The binder covered a patch with two characters. On one side, strand residues and the start of the chain offered mostly uncharged surface, and on the other, a helix presented lysine and arginine side chains. This patch belonged to a DUF3892 domain-containing protein from Bacillota, and the binder was an antibody Fv. All structures and binding outcomes here were computed predictions, with no affinity measurements behind them.

Target sequence: MKIVKVKKDNYGDIKQVMFDNGQVASVDKAIRMAAKSEINGVNVGRARNGRQTLRSNPDGQSKNNLMNLPTFE

Starting design: VH: QVQLVESGGNVVQPGRSLRLSCTASGFTFSFSTMHWVRQAPDKGLEWVAIISVDADKKFYADSVKGRFTISRDNSKDTLYLQMNSLRAEDTAVYYCAKEPFDEDRDPGMDVWGQGTTVTVSS VL: DIQMTQSPSTLSASVGDRVTITCRASQSVLLFLAWYQQKPGKAPKLLIYKASNLESGVPSRFSGSGSGTEFTLTISGLQPDDFATYYCQQYYITDTFGQGTKVEIK

Modelled complex:
Amino acid sequence: MKIVKVKKDNYGDIKQVMFDNGQVASVDKAIRMAAKSEINGVNVGRARNGRQTLRSNPDGQSKNNLMNLPTFE
Amino acid sequence: QVQLVESGGNVVQPGRSLRLSCTASGFTFSFSTMHWVRQAPDKGLEWVAIISVDADKKFYADSVKGRFTISRDNSKDTLYLQMNSLRAEDTAVYYCAKEPFDEDRDPGMDVWGQGTTVTVSS
Amino acid sequence: DIQMTQSPSTLSASVGDRVTITCRASQSVLLFLAWYQQKPGKAPKLLIYKASNLESGVPSRFSGSGSGTEFTLTISGLQPDDFATYYCQQYYITDTFGQGTKVEIK
């Protein structure tokens, strides 16, 4: 599956993701899926505060970076 | 009403095969990760298998690897467990359960079927 | 596989008691820990997910806490409907259950 849109909180942190099949999941679900290699182009990383985060694999294409994806409401 | 109904449980001899089915209704089946969990008589819950929404990833407990195959047909809203080379230790109630794609939650298995009984005996 | 160790195996309690059940994982499962209730002849019912979140329709006398490798389920003010078997389950990578805790009437 591929993430195509994100929903962010007031601090700019990703809270929900939308997949290419239109399905929406919490970021925590996406973290578990990424840990199981179920999401193309993403992995599990750590934020500065030590929390698990979802992050893009390096691929050279900025449009595929999670931070550059369109948002949804 | 969200519902899961298992079927295909039977009494069989060791070495034989069975196929279990789990029919889903009241939710979008193709959006749920699906699980098989079993419970031997008077024993605890034992995870058996997991299948991703698109069936791209399948995971099995070590006790069933190489003998059991999980599959799904999203056009029929049905989950399957093919059980080959059955052993007495496979005697259990087999449950299917769904793991949803909730927008705000990440629950475990929120809805379970009522189970189907497999008995493997000589 | 991640091993889940649950204690106690059996617990005798009276209506109104506060009971605590613990679950330990052999390695970190972060917050991906669920609690289920099962009554004889019935399928398990989800109570708690992500260590501390109540599933819809679950009474507020149930609570969960913990993270990483150590988790607890607490029932404050035990009711007759709460005599059942309880299972913890990690769901970070796969599904591994604790062996269960039977809560019996004293």
């Amino acid at each position: 599956m591929k993430i195509v849109k994100v929903k962010k909180d007031n601090y700019g942190d990703i809270k929900q993701v939308m997949f290419d099949n239109g399905q929406v999941a919490s970021v925590d679900k996406a973290i578990r899926m990424a840990a199981k290699s179920e999401i193309n182009g993403v992995n599990v990383g750590r934020a500065r505060n030590g929390r698990q985060t979802l992050r893009s694999n390096p691929d050279g294409q900025s449009k595929n970076n999670l931070m550059n994806l369109p948002t949804f409401e | 009403q969200v519902q899961l109904v298992e079927s295909g449980g039977n009494v069989v001899q060791p070495g034989r095969s069975l196929r279990l089915s789990c029919t889903a209704s009241g939710f979008t089946f193709s959006f749920s990760t699906m699980h098989w969990v079993r419970q031997a008589p008077d024993k605890g819950l034992e995870w058996v298998a997991i299948i991703s929404v698109d069936a791209d990833k399948k995971f099995y407990a070590d006790s069933v690897k190489g003998r059991f195959t999980i599959s799904r047909d999203n056009s029929k809203d049905t989950l399957y467990l093919q059980m080959n080379s059955l052993r007495a230790e496979d005697t259990a109630v087999y449950y299917c359960a769904k793991e949803p794609f909730d927008e705000d939650r990440d629950p475990g298995m929120d809805v379970w079927g009522q189970g189907t009984t497999v008995t493997v005996s000589s | 596989d991640i091993q889940m160790t649950q204690s106690p195996s059996t617990l005798s309690a009276s209506v109104g008691d506060r009971v605590t059940i613990t679950c330990r994982a052999s390695q970190s499962v972060l917050l991906f820990l669920a609690w289920y209730q099962q009554k004889p002849g019935k399928a398990p019912k989800l109570l708690i997910y992500k260590a501390s979140n109540l599933e819809s329709g679950v009474p507020s006398r149930f609570s969960g806490s913990g993270s990483g490798t150590e988790f607890t389920l607490t029932i404050s003010g035990l009711q007759p409907d709460d005599f059942a078997t309880y299972y913890c389950q990690q769901y970070y990578i796969t599904d591994t259950f604790g062996q269960g805790t039977k809560v019996e009437i004293k």

Numbering runs sequentially along each chain, and binder residues are labelled heavy or light. At the start, heavy F101 in CDR-H3 lay against target M1, F19, Q23, A25, K29 and M33. Heavy E99 and D106 formed salt bridges to the helix, while the light chain met target D28, R32, A35 and Q52.

## Design 1: heavy S52T

Heavy S52T was predicted to weaken binding greatly. The serine, in CDR-H2, had only grazed target E38, and the mutant could not be placed reliably on the target. So slight a contact did not explain why an added methyl group cost so much.

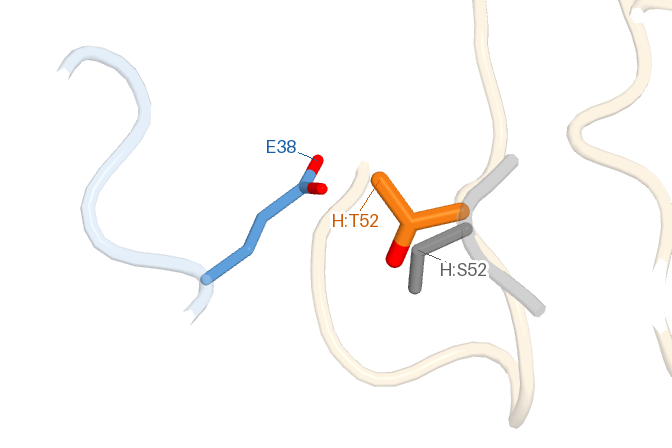
Heavy S52T beside target E38, with the old side chain gray, the new one orange and target residues blue. Here and below, any dashes link polar atoms that lie close in one sampled model; a bond that most other predictions lack is treated as absent in the text.

## Design 2: heavy F101Q

With heavy F101Q, predicted affinity fell sharply. The phenyl ring had covered target F19, M33 and their neighbours, whereas glutamine gave no dependable binding mode. A flexible polar amide was probably a poor substitute on this largely nonpolar surface.

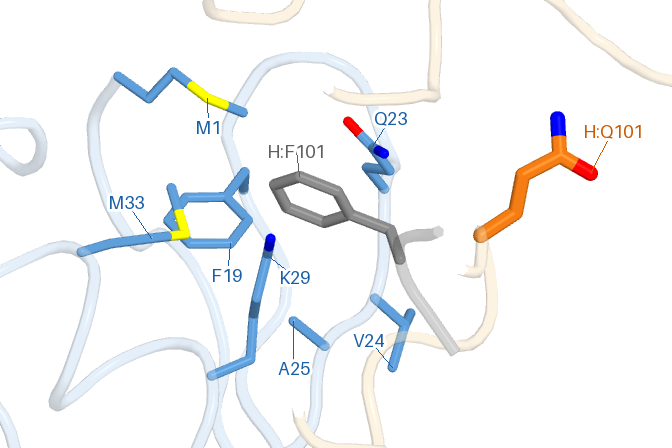
Heavy F101Q laid onto the earlier pose, among target M1, F19, Q23, K29 and M33.

## Design 3: heavy D104N, light L30M and F32N

Combining heavy D104N with light L30M and F32N gave a far poorer predicted binder, with no convincing pose. Heavy D104 had hydrogen-bonded to target Q16, light L30 had touched target Q52, and light F32 had rested against target D28 and R32. Losing the ring may have mattered, but the mutations could not be judged separately.

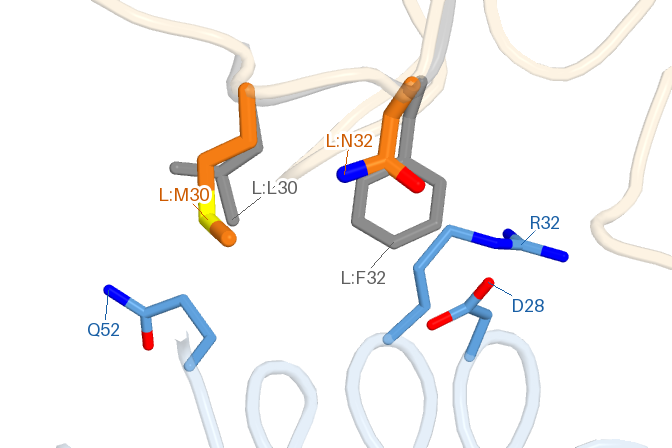
Light L30M and F32N on the earlier pose, near target D28, R32 and Q52.

## Design 4: heavy P107I

Heavy P107I was expected to be a much weaker binder, and its placement became uncertain. This CDR-H3 proline had made no persistent contact with the target, so the contacts offered no explanation. The starting design remained the best design so far.

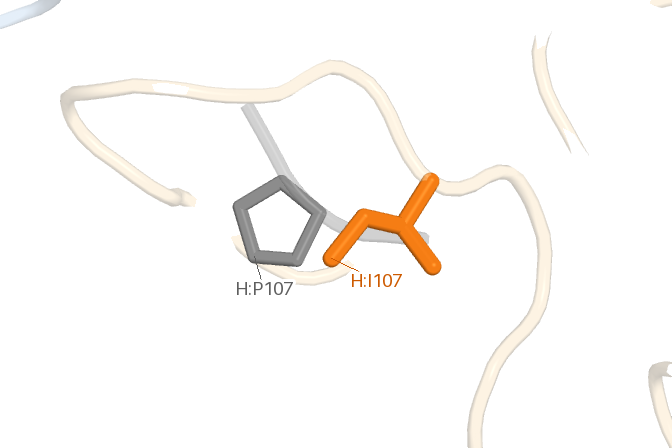
Heavy P107I, with no target residue close enough to draw.

## Design 5: heavy P107I, light F32Y and D95Y

Heavy P107I together with light F32Y and D95Y was predicted to bind more tightly. Heavy I107 stayed clear of the target. In CDR-L1, light Y32 kept the packing against target R32 but not D28. In CDR-L3, light Y95 hydrogen-bonded to target K36, where aspartate had made no lasting contact.

Elsewhere, heavy D56, D102 and D104 gained hydrogen bonds to target M1, K29 and S26, respectively. Heavy E99 lost its salt bridge to target R32, heavy F59 left target K36, and heavy F101 left target M1. Since P107I alone had fared badly, the tyrosines probably helped, though neither was tested singly. All three mutations were carried forward.

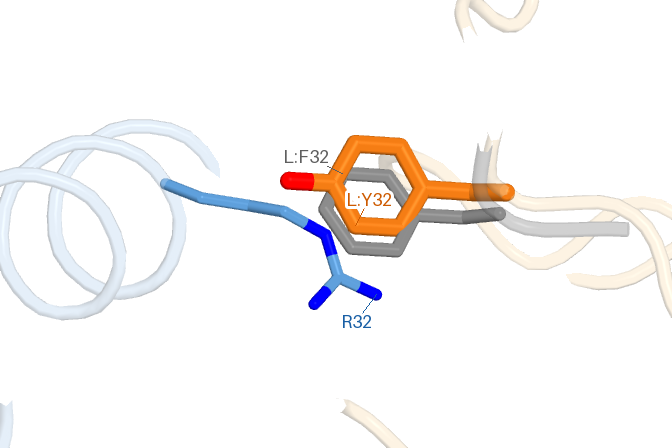
Light F32Y beside target R32, with the old binder laid onto the new pose.

## Design 6: heavy F31Y and F101I, light Y91R

Predicted affinity dropped steeply with heavy F31Y and F101I plus light Y91R, and no reliable pose emerged. Heavy F31 in CDR-H1 had contacted target Q23, and the light Y91 backbone had hydrogen-bonded to target R32. Isoleucine may have covered less surface than heavy F101, and the new arginine may have been repelled by the basic helix.

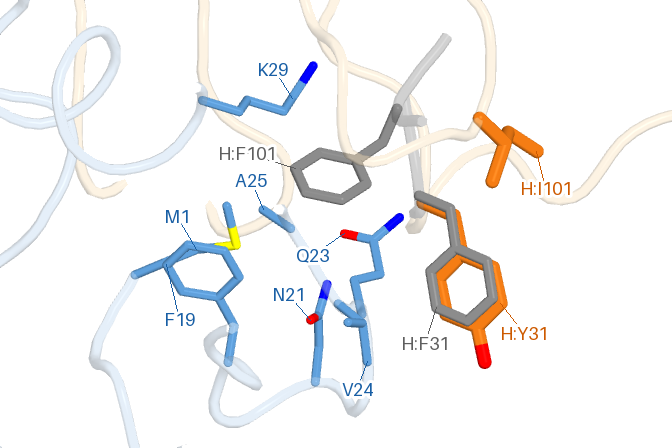
Heavy F101I and F31Y on the earlier pose, near target F19, N21, Q23 and V24.

## Design 7: heavy K57R and E99V

Heavy K57R and E99V were predicted to weaken binding severely, leaving the complex poorly defined. Heavy K57 had lain against target E38 and hydrogen-bonded to target N40, while heavy E99 had just brushed target K36. Bulkier arginine may have fitted badly, or removing an acid near the helix may have been costly.

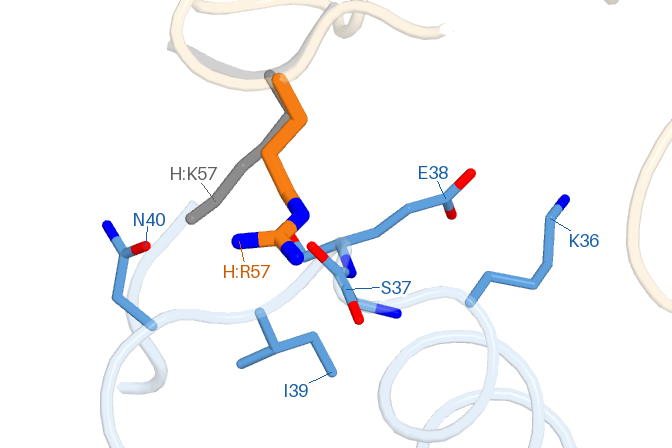
Heavy K57R on the earlier pose, beside target K36, S37, E38 and N40.

## Design 8: heavy F101M and D106E, light Y92L

The design with heavy F101M, heavy D106E and light Y92L was a much poorer predicted binder and lacked a credible pose. Heavy D106 had formed salt bridges with target K29 and R32, and light Y92 had also contacted R32. Glutamate kept the charge at a longer reach, and methionine and leucine were nonpolar but ringless, so shape may have mattered as well as chemical class.

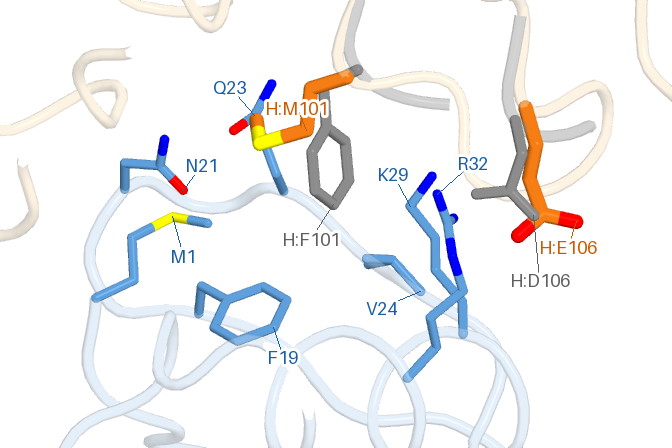
Heavy F101M and D106E on the earlier pose, near target F19, V24, K29 and R32.

## Design 9: heavy E99D and F101Y

Heavy E99D with F101Y was predicted to bind far more weakly, with no settled orientation. Aspartate shortened an acid that had only just reached target K36. Tyrosine added a hydroxyl to the ring that had lain against target F19, V24 and M33, where a polar group might have lacked a partner. Either could have been responsible.

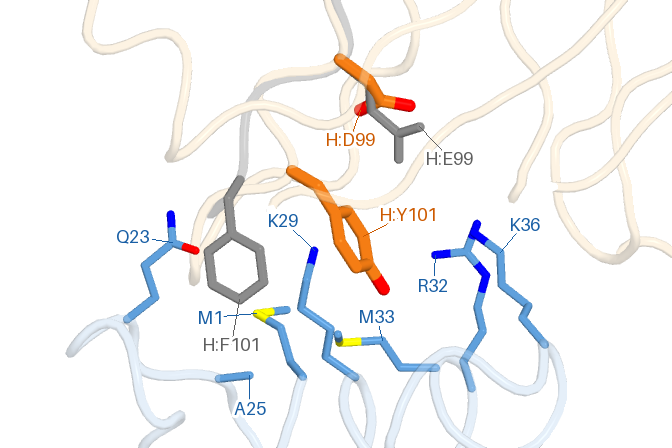
Heavy F101Y and E99D on the earlier pose, near target A25, K29, M33 and K36.

## Design 10: heavy D104Y

Predicted affinity rose with heavy D104Y. The aspartate had both touched and hydrogen-bonded to target S26, and tyrosine kept only the packing. Nearby, the heavy R105 backbone gained a hydrogen bond to target K29, while heavy F101 lost contact with that lysine. The broader side chain may have seated CDR-H3 better along the strand. This became the best design so far.

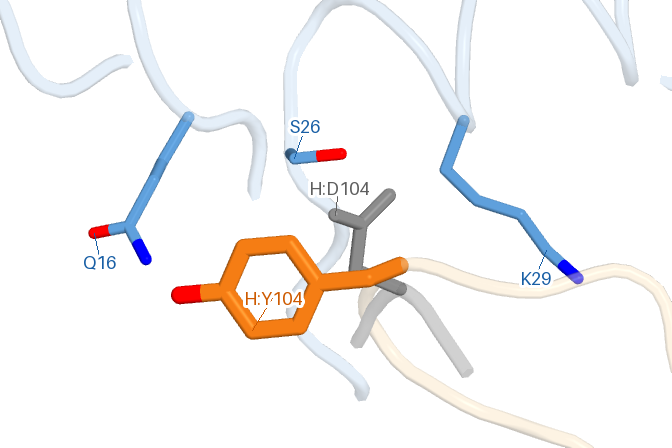
Heavy D104Y with target Q16, S26 and K29.

## Design 11: heavy D106Q

Heavy D106Q was expected to be a far weaker binder, and no trustworthy pose was found. Neutral glutamine could not reproduce the aspartate's salt bridges to target K29 and R32. Because this was the only mutation, it gave good reason to infer that the helix favored an acid here.

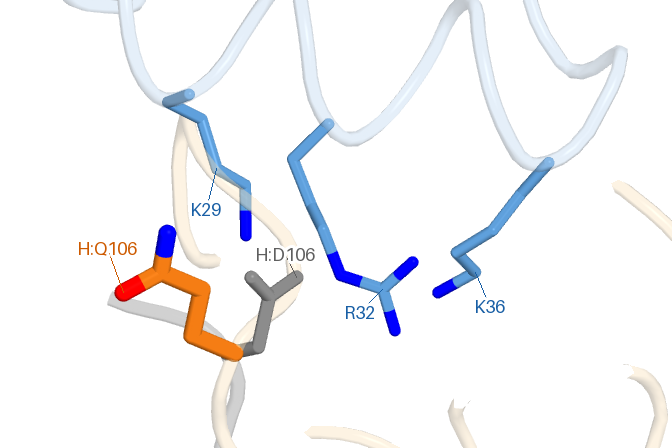
Heavy D106Q on the earlier pose, facing target K29, R32 and K36.

## Design 12: heavy D54P and Y104F

Heavy D54P and Y104F lowered predicted affinity greatly, and the binder adopted a different pose. Heavy D54, though near the like-charged target D20, had hydrogen-bonded to the backbone of target M1, whereas proline made no steady contact. Heavy F104 met target Q23 instead of S26. A stiffened CDR-H2 or the missing hydroxyl might have caused the shift.

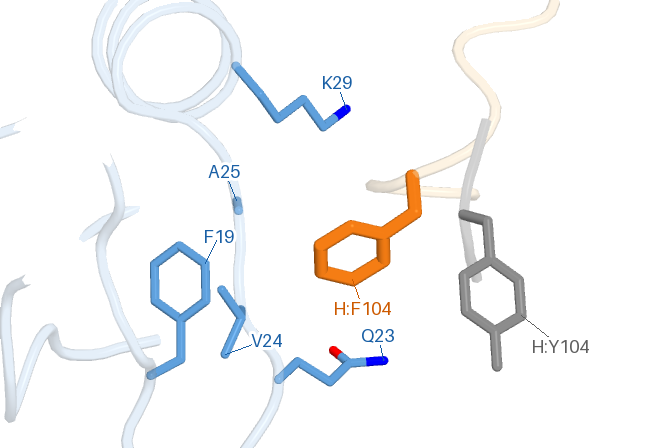
Heavy Y104F near target F19, Q23 and V24, with the old binder laid onto the new pose.

## Design 13: heavy V53F and light Y32S

Pairing heavy V53F with light Y32S was predicted to weaken binding drastically and left the pose unresolved. Heavy V53 had sat against target M1, where phenylalanine may have been too large. Serine removed the light Y32 ring that had lain along target R32.

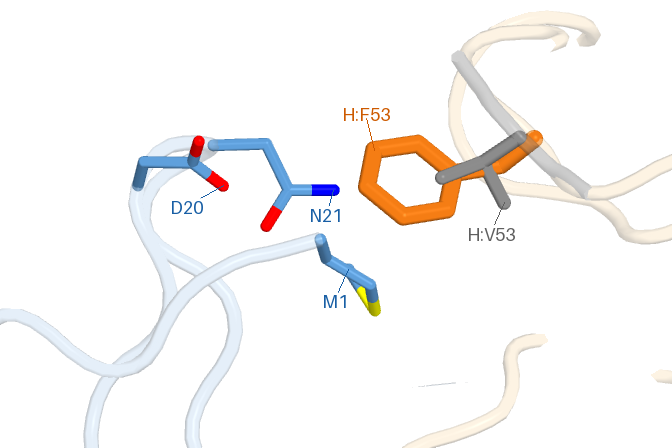
Heavy V53F on the earlier pose, near target M1, D20 and N21.

## Design 14: light Y92F and I93L

Light Y92F and I93L made a far poorer predicted binder that could not be positioned with confidence. Light Y92 had hydrogen-bonded to target R32 through its backbone, and light I93 had touched target A35. Both contacts seemed possible after such conservative mutations, so they did not account for the result.

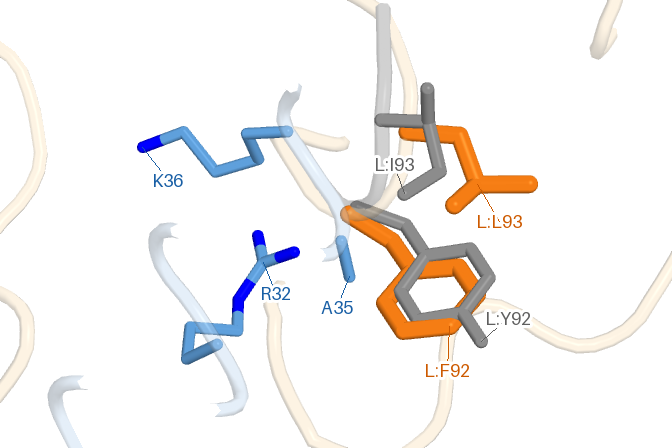
Light Y92F and I93L on the earlier pose, beside target R32, A35 and K36.

## Design 15: heavy D102W and E103L, light Y92V

With heavy D102W and E103L plus light Y92V, the design was predicted to bind much more weakly and had no clear pose. Heavy D102 had only skimmed target K29, but heavy E103 had hydrogen-bonded to target Q16, covered V24 and A25, and paired its backbone with S26. Leucine could not keep the side-chain hydrogen bond. Tryptophan's bulk, or valine's effect on the light-chain backbone near target R32, may also have contributed.

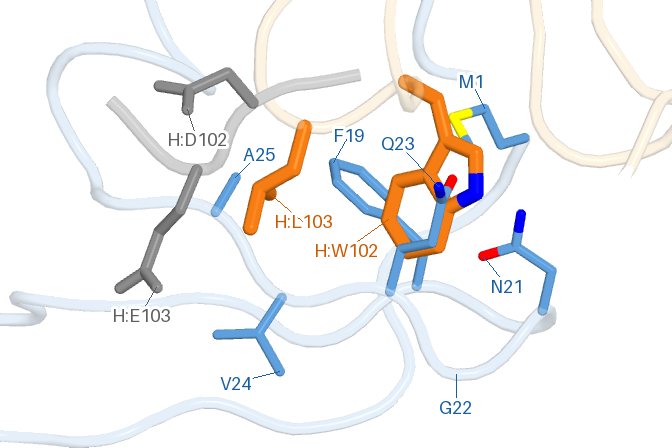
Heavy E103L and D102W on the earlier pose, near target F19, Q23, V24 and A25.

## Design 16: heavy S52T and R105N

Heavy S52T with R105N was predicted to strengthen binding, and both were kept. Heavy T52 packed against target E38, where serine had lacked a steady contact. Heavy N105 retained the backbone hydrogen bond to target K29, and heavy D106 gained a salt bridge to target K36. Removing a positive charge near the basic helix may have helped. S52T alone had hurt the starting design, so its effect apparently depended on its partner or on the mutations adopted since.

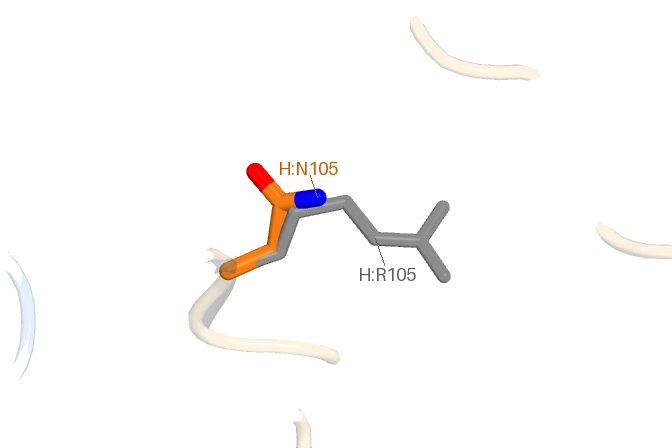
Heavy R105N, with no target residue near enough to draw.

## What the target wanted

Design 16 was the best overall, carrying heavy S52T, D104Y, R105N and P107I with light F32Y and D95Y. It was expected to be a far stronger binder than the starting design, although its modelled interface was only moderately confident.

Final design: VH: QVQLVESGGNVVQPGRSLRLSCTASGFTFSFSTMHWVRQAPDKGLEWVAIITVDADKKFYADSVKGRFTISRDNSKDTLYLQMNSLRAEDTAVYYCAKEPFDEYNDIGMDVWGQGTTVTVSS VL: DIQMTQSPSTLSASVGDRVTITCRASQSVLLYLAWYQQKPGKAPKLLIYKASNLESGVPSRFSGSGSGTEFTLTISGLQPDDFATYYCQQYYITYTFGQGTKVEIK

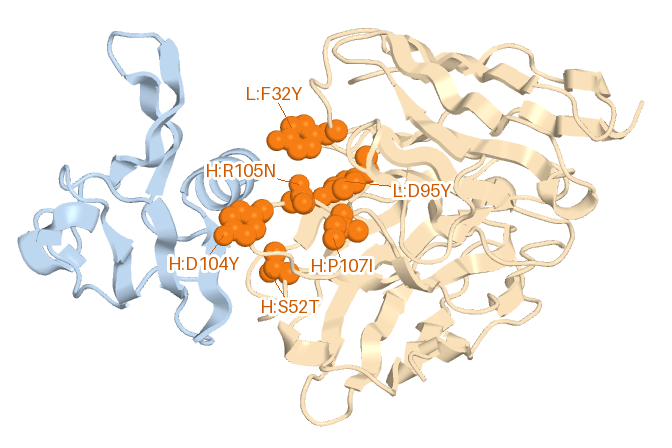
The final complex, with the target pale blue, the binder pale orange and side chains that differ from the start as orange spheres.

The predictions favored an interface centred on CDR-H3, with phenylalanine at heavy 101 against target F19, V24, A25 and M33, and aspartate at heavy 106 among target K29, R32 and K36. Along the strand, tyrosine was preferred to aspartate at heavy 104, while heavy E103 supplied hydrogen bonds to target Q16 and S26.

With less direct evidence, the predictions also favored a ring at light 32 against target R32, an acid at heavy 99 near target K36, and neutral asparagine at heavy 105. The light Y91 and Y92 backbones held target R32, and CDR-H2 met target M1, E38 and N40.

The clearest things to avoid were a polar amide at heavy 101 and loss of the acid at heavy 106. Designs with small polar residues at light 32, or with other replacements at heavy 101 or light 92, were also predicted to bind poorly, though always in combination with other mutations.